# Fitting a helical minibinder to a phasin domain

Hydrophobic side chains offer a binder plenty to bury but little sense of direction, while polar groups can fix an orientation at the cost of giving up water. This site, on a phasin domain-containing protein from Ectothiorhodospiraceae, poses both problems: it combines leucine-rich helices and a short loop with scattered basic residues and histidines. The structures and outcomes described here are a model's predictions, plausible but untested by experiment.

Target sequence: MNTSALNPYAMPLQRLLVSPLKALTGLTLVYLERLMLEQLDSAQRQHTQVIELARQGLPVTTGDEPQALLHAQEQALRRWQDEVLGAAKVQARLHALYLEHVQILNRHTSEGLSQALRHEPARQAA

Starting binder, 64 residues: MSESEAMKVAVIEYLIKDISSAVKESGGSEEDIEFAEEELESYAKAFGLDPDFVREMFKKELKR

This is the structural model for those sequences.
Amino acid sequence: MNTSALNPYAMPLQRLLVSPLKALTGLTLVYLERLMLEQLDSAQRQHTQVIELARQGLPVTTGDEPQALLHAQEQALRRWQDEVLGAAKVQARLHALYLEHVQILNRHTSEGLSQALRHEPARQAA
Amino acid sequence: MSESEAMKVAVIEYLIKDISSAVKESGGSEEDIEFAEEELESYAKAFGLDPDFVREMFKKELKR
């Protein structure tokens, strides 16, 4: 006999468990997609910086302008450091957003579970 | 729209597509549609999104 026919809303725990897992999966996929897109964007910018450094270094490798060599090397290191720091800030922001939304989902799941458990003990006592 | 709001909308869109597929597979009864709407609205409220907006997105996805 199919017990769900008596009260189809009396089984919300099973649907809540499946739904919270799917919500967490969706959140994780969105986070990973955004993280990967940011890492690709950062890699493209770093690649551009490396090519530009190589082009600027060609005249300096002649050894005729040591002051220009020092400036080019300092500028390249500063640009690379700025890119690395910027990428780290974006990743930290994405990670913080992910954790914030995981907490929202956890609270939602906990509230749903508490509601389902209140209905289930009353049913057993009857 | 902010990054936080964009992430919330993206998650809701994912849920809408997944739940809509599950409702269609179950035969699309009014009982299943009503339950799915209530669940999606609950997630919308948890994220601070307009439940009516989320319900309309779900209805559009069901018609596809």
């Amino acid at each position: 006999m199919n017990t769900s026919a008596l009260n189809p809303y009396a089984m919300p725990l099973q649907r809540l468990l499946v739904s919270p897992l799917k919500a967490l999966t969706g959140l994780t996929l969105v986070y990973l997609e955004r993280l990967m897109l940011e890492q690709l964007d950062s890699a493209q910018r770093q690649h551009t910086q490396v090519i530009e450094l190589a082009r600027q270094g060609l005249p300096v490798t002649t050894g005729d302008e040591p002051q220009a060599l020092l400036h080019a090397q300092e500028q390249a290191l500063r640009r690379w450091q700025d890119e690395v720091l910027g990428a780290a800030k974006v990743q930290a922001r994405l990670h913080a957003l992910y954790l914030e939304h995981v907490q929202i989902l956890n609270r939602h799941t906990s509230e749903g579970l508490s509601q389902a458990l209140r209905h289930e003990p009353a049913r057993q006592a009857a | 729209m902010s990054e936080s709001e964009a992430m919330k909308v993206a998650v809701i869109e994912y849920l809408i597509k997944d739940i809509s597929s599950a409702v269609k597979e179950s035969g699309g009864s009014e009982e299943d549609i009503e339950f799915a709407e209530e669940e999606l609205e609950s997630y919308a409220k948890a994220f601070g999104l307009d439940p009516d907006f989320v319900r309309e997105m779900f209805k559009k996805e069901l018609k596809r």

At the start, the binder's first helix lay along the target from Lys22 to Val30 and also reached Arg93, Leu97 and His101. Its second helix touched target Arg15, Ser19 and Ala23, along with the helical face from His101 to His108. Each trial was compared with the baseline, the best design up to that point, and its replacements were carried forward only if it became the new baseline.

## Trial 1: Y14F

Tyr14, in the binder's first helix, rested against target Gly26 and Leu29. Replacing it with phenylalanine left the design level with the baseline. Phe14 kept those contacts and added target Thr25, suggesting that the ring did the packing without needing the hydroxyl.

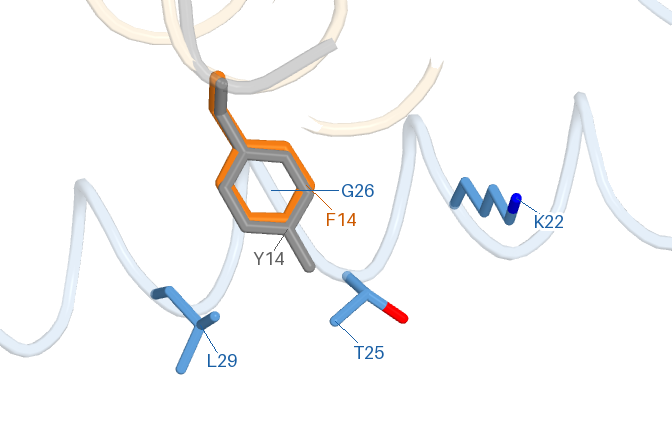
Y14F beside target Lys22, Thr25, Gly26 and Leu29, with the old side chain in gray, the new one in orange and target residues in blue. In every panel, a dashed line is a polar contact in that particular model; only those that persist from model to model count as bonds in the text.

## Trial 2: Y43H and A46F

In the second helix, Tyr43 packed against target Ala23, Leu105 and His108, and Ala46 also touched His108. With histidine and phenylalanine in their places, the design scored far below the baseline. Neither new residue could be placed reliably. A smaller, more polar ring at 43 may have covered the target poorly, or the bulk at 46 may have crowded it.

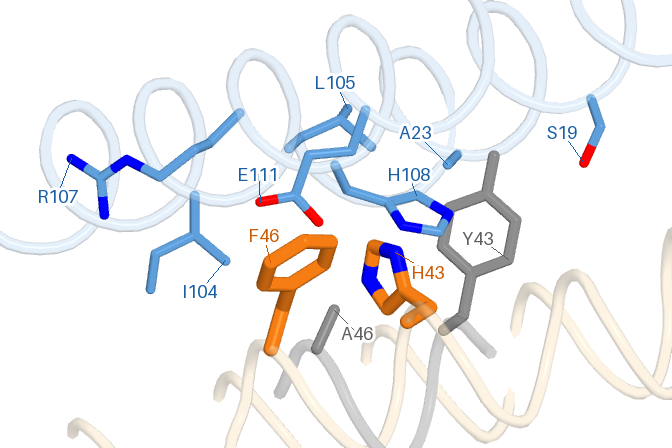
Y43H and A46F near target Ala23, Ile104, Leu105 and His108.

## Trial 3: E39N

Glu39, in the second helix, hydrogen-bonded to Ser19 in the target's loop. The asparagine variant outperformed the baseline in silico by a wide margin and took its place.

Asn39 packed against target Val18 and hydrogen-bonded to its backbone. Binder Leu15 and Ile19 also gained contact with Val18, and binder Val23 with target Leu16, while Phe35 left target Arg15 and Asp18 stopped packing on target Lys22. Loops often leave backbone groups free for a partner, and the gain may reflect a closer fit around this one more than any chemistry unique to asparagine.

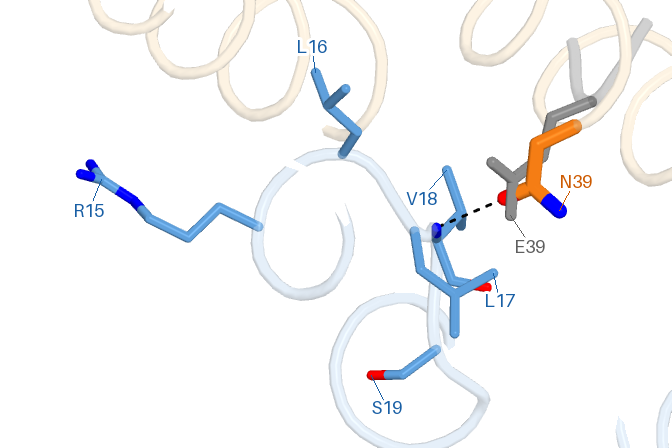
E39N beside the target stretch from Arg15 to Ser19.

## Trial 4: V11F and F35I

In the new baseline, Val11 of the first helix touched target Leu27 and Val30, and Phe35 of the second touched Leu16 and Leu17. Changing them to phenylalanine and isoleucine, respectively, gave a design that scored above the baseline, and both replacements were carried forward.

Phe11 lay over target Ala23, Gly26 and Leu27, while Ile35 met Leu13 and Leu16. Alanine and glycine leave a shallow space on a helix, which plausibly suited a broad ring, and branched isoleucine can nestle among leucines. Either replacement, or both, could have supplied the gain.

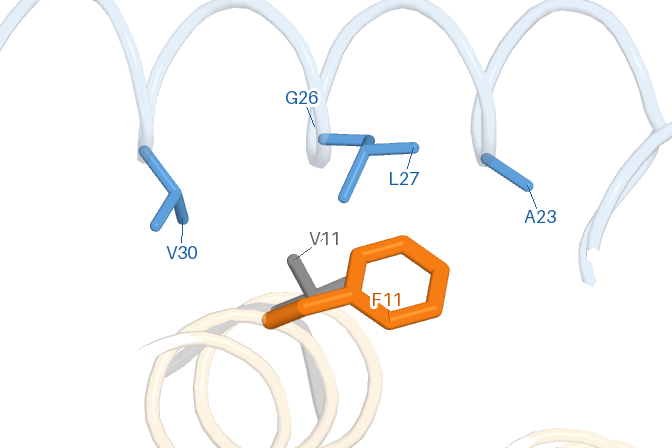
V11F over target Ala23, Gly26, Leu27 and Val30.

## Trial 5: K59L

Lys59, in the third helix, had no lasting contact with the target. Leucine there made no appreciable difference. It also stayed clear of the target, so its hydrophobic surface presumably found nothing there to bury.

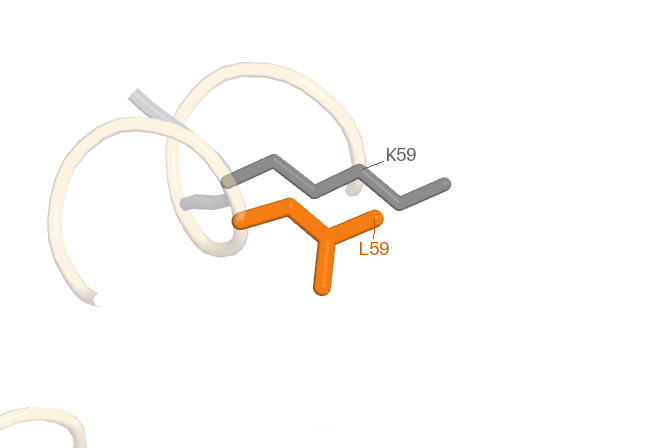
K59L, with no target residue near enough to be drawn.

## Trial 6: Y14F and I19L

Tyr14 touched target Gly26 and Leu29, while Ile19, further along the first helix, covered Leu16, Leu17 and Val18. Phenylalanine at 14 with leucine at 19 roughly matched the baseline. Both kept their predecessors' partners, as might be expected of replacements so similar in size.

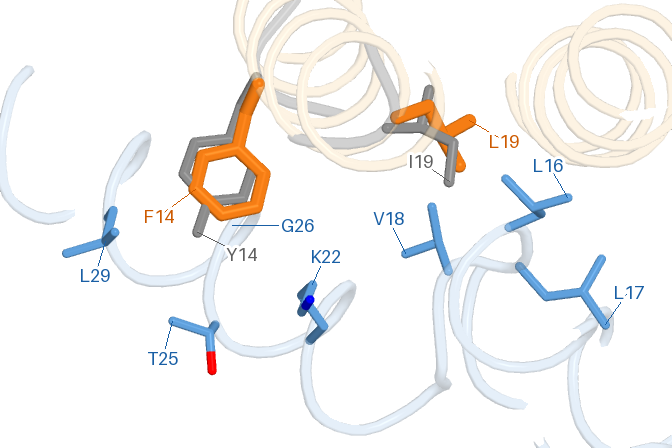
I19L and Y14F with target Leu16, Leu17, Val18, Gly26 and Leu29.

## Trial 7: D32E

Asp32, in the second helix, leaned on target Leu16. Lengthening it to glutamate had little net effect. Glu32 touched the same leucine, which offers nothing to a carboxylate on either length of side chain.

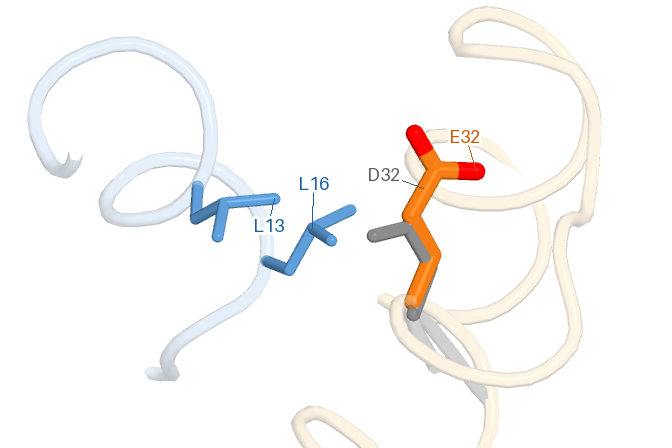
D32E near target Leu13 and Leu16.

## Trial 8: A10G and I19L

Ala10, in the first helix, packed against target Val30, and Ile19 against Leu16, Leu17 and Val18. Glycine and leucine at these positions scored about even with the baseline. Gly10 only grazed Val30, Leu19 lost Leu17, and the salt bridge from binder Glu3 to target Arg93 disappeared. New packing by binder Met7 and Phe47 may have compensated.

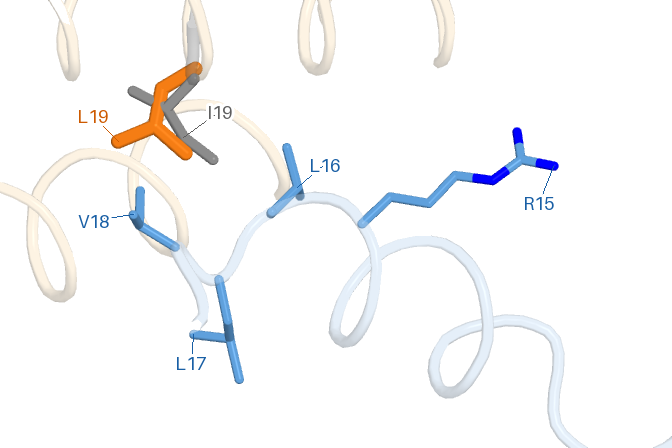
I19L beside target Arg15, Leu16, Leu17 and Val18.

## Trial 9: Y14F

Tyr14, still against target Gly26 and Leu29, was replaced alone by phenylalanine, this time with Phe11 nearby. The result was a tie with the baseline. Phe14 held both contacts, again suggesting that the hydroxyl contributed little.

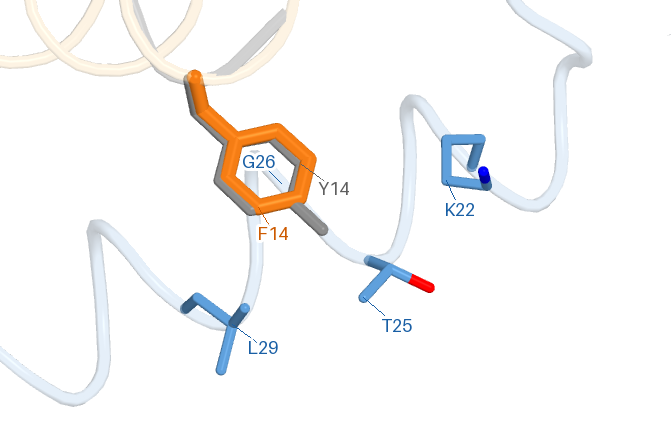
Y14F with target Lys22, Thr25, Gly26 and Leu29.

## Trial 10: V23L

Binder Val23, in the first helix, only brushed target Leu16. The leucine variant neither gained nor lost ground. Despite its extra length, Leu23 found no consistent partner, and although contacts around the target's loop shuffled, the position seemed peripheral.

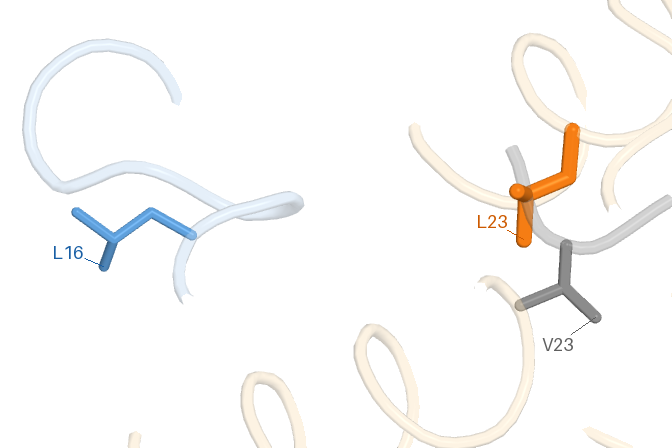
V23L near target Leu16.

## Trial 11: S4Y and A10Q

In the first helix, Ser4 hydrogen-bonded to target His101 and Ala10 touched Val30. With tyrosine at 4 and glutamine at 10, the design underperformed badly in silico.

Tyr4 packed against target Leu97 and His101 without the hydrogen bond, and binder Glu3 lost its contact with Leu97. Gln10 kept Val30 and added a hydrogen bond to target Arg34. The lost bond or the added bulk may have outweighed these new contacts, but neither replacement can be singled out.

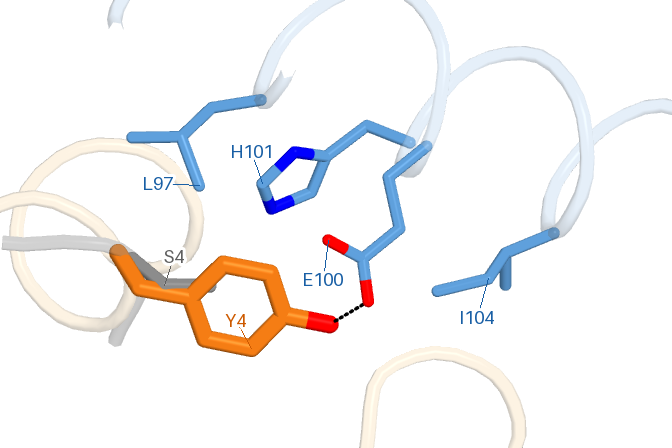
S4Y among target Leu97, Glu100, His101 and Ile104.

## Trial 12: I19L and N39E

Ile19 covered target Leu16, Leu17 and Val18, while Asn39 touched Leu17 and bonded to the Val18 backbone. Introducing leucine at 19 and restoring glutamate at 39 produced no clear change.

Leu19 kept Leu16 and Val18, and Glu39 made the same contacts as asparagine, including the backbone bond. Given the large effect in trial 3, this suggests that engaging the loop mattered more than the residue used, and that glutamate could do so in these altered surroundings.

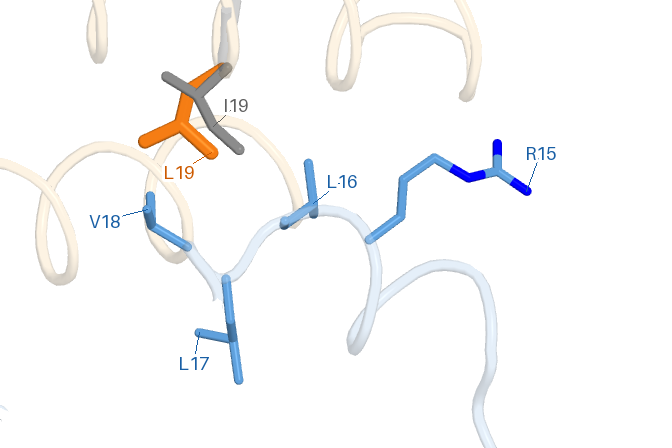
I19L against the target stretch from Arg15 to Val18.

## Trial 13: A10G

Ala10, whose methyl group met target Val30, was changed to glycine alone. The design held level with the baseline. Gly10 hardly reached Val30, and the bridge from binder Glu3 to target Arg93 was lost again, so neither contact appeared essential.

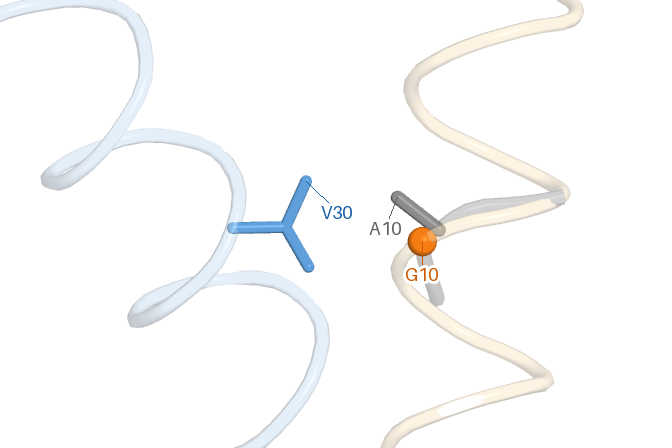
A10G opposite target Val30.

## Trial 14: D18E

Asp18, in the first helix, formed a salt bridge with target Lys22. Glutamate performed comparably. It kept the bridge and also packed against the lysine, whose flexible side chain could probably accommodate either acid.

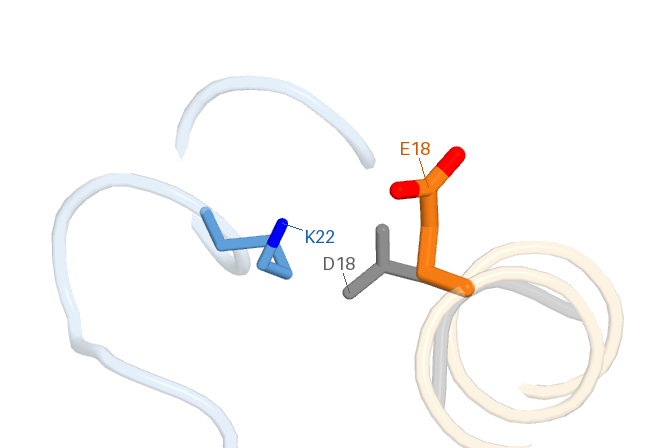
D18E with target Lys22.

## Trial 15: S4G and M7F

Ser4 bonded to target His101, and Met7, a turn further along the helix, touched Tyr31 and Leu97. Glycine at 4 combined with phenylalanine at 7 scored below the baseline.

Phe7 reached widely, to target Leu27, Val30, Tyr31, Arg34, Tyr98 and His101, whereas Gly4 lost the hydrogen bond and only skimmed Leu97 and His101. That loss, glycine's poor helix propensity or an awkward fit of the rigid ring could each explain the decline.

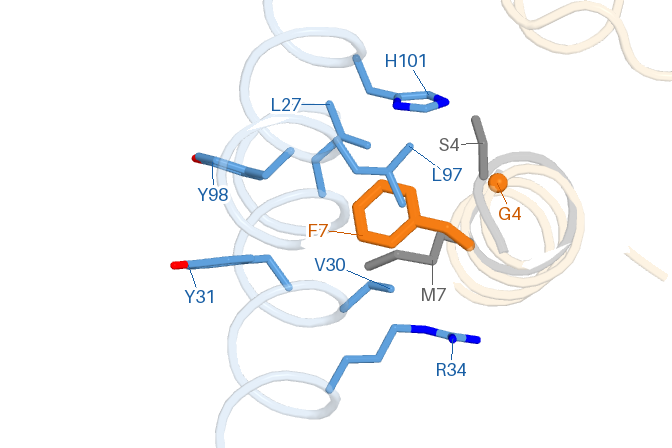
M7F and S4G near target Leu27, Val30, Tyr31, Leu97 and His101.

## Trial 16: E13R

Glu13 belonged to the first helix but had no regular partner on the target. Reversing its charge with arginine left the outcome essentially unchanged. Arg13 found no partner either, which probably explains the indifference.

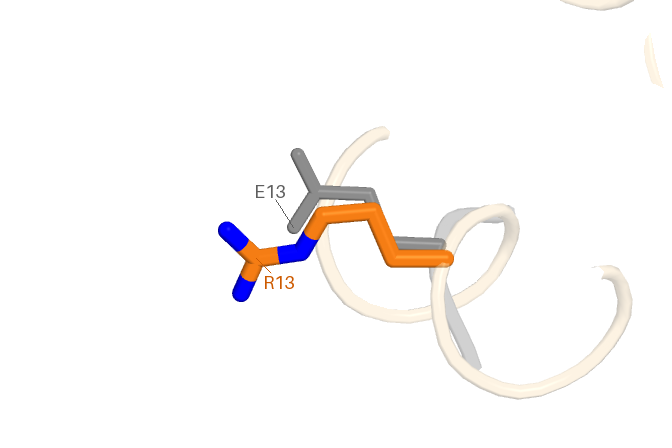
E13R, with no target residue close enough to show.

## Trial 17: F11V and Y43W

Phe11 covered target Ala23, Gly26 and Leu27. Tyr43 packed against Val18, Ala23, Leu105 and His108 and hydrogen-bonded to the Val18 backbone. Returning to valine at 11 while introducing tryptophan at 43 put the design far below the baseline.

Val11 touched Leu27 and Val30, leaving Ala23 and Gly26. Trp43 kept tyrosine's contacts and added target Pro20, but binder Phe47 lost Leu105 and Ser4 lost its bond to His101. Poorer coverage at 11, displacement by the larger ring at 43, or both may have been responsible.

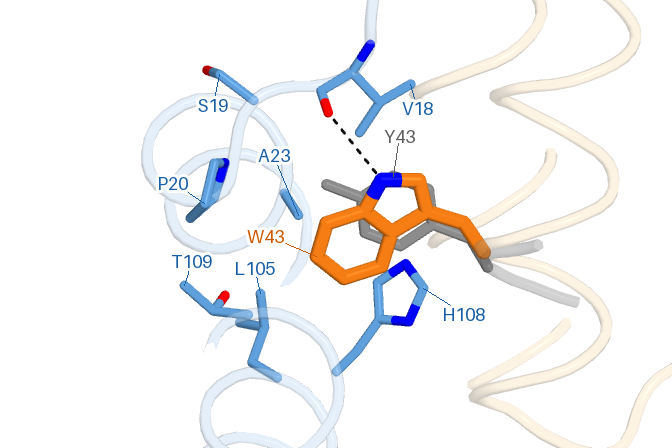
Y43W among target Val18, Pro20, Ala23, Leu105 and His108.

## Trial 18: A22T

Binder Ala22, in the first helix, lay just within reach of target Arg15 and Leu16. With threonine, the design scored on a par with the baseline. Thr22 packed against Leu16, but binder Ile19 lost Leu17, perhaps an even exchange.

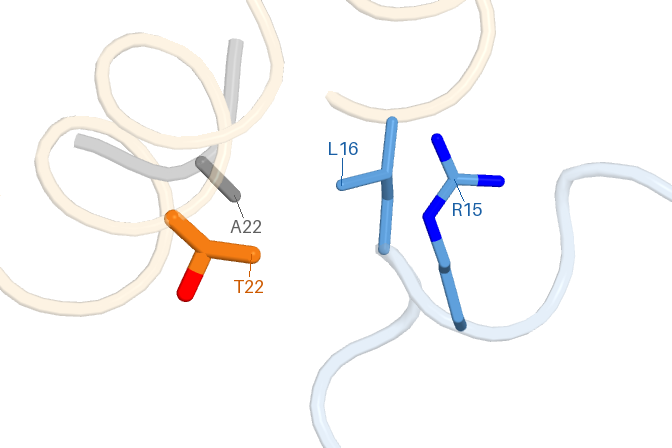
A22T near target Arg15 and Leu16.

## The resulting design

The best design was that of trial 4, carrying V11F, F35I and E39N. It far outperformed the starting binder in silico, and its interface was predicted with confidence.

Final sequence: MSESEAMKVAFIEYLIKDISSAVKESGGSEEDIEIAEENLESYAKAFGLDPDFVREMFKKELKR

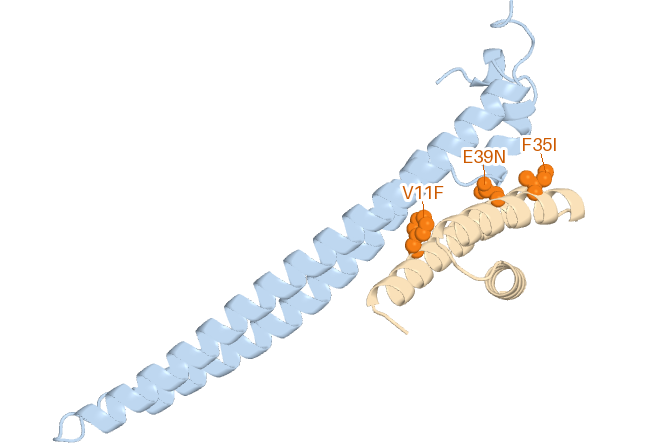
The final complex, with the target in pale blue, the binder in pale orange and side chains that differ from the start as orange spheres.

## What this target wants from a binder

The predictions favor close engagement of the target from Leu13 to Val18. Binder Leu15, Ile19 and Ile35 supplied aliphatic packing there, while Asn39 and Tyr43 hydrogen-bonded to the Val18 backbone. Asparagine at 39 brought the largest gain, although glutamate later served comparably alongside Leu19.

Along the target helix from Ala23 to Leu29, they favor aromatic rings: phenylalanine at binder position 11, whose benefit was seen only together with Ile35, and tyrosine or phenylalanine at 14. Either acid at 18 suited target Lys22. On the face from Leu97 to His108, the best design kept Ser4 and Ser42 as hydrogen-bonding partners for the histidines, with Met7, Tyr43, Ala46 and Phe47 providing packing.

The predictions argue for caution at Ser4 and Tyr43, since every design that replaced either fared worse, though always with a second replacement present. Changes at peripheral or noncontacting positions 13, 22, 23 and 59 gained nothing. Nor should side chains be enlarged merely to add contacts, because Tyr4, Phe7 and Trp43 all touched more of the target in designs that scored below the baseline.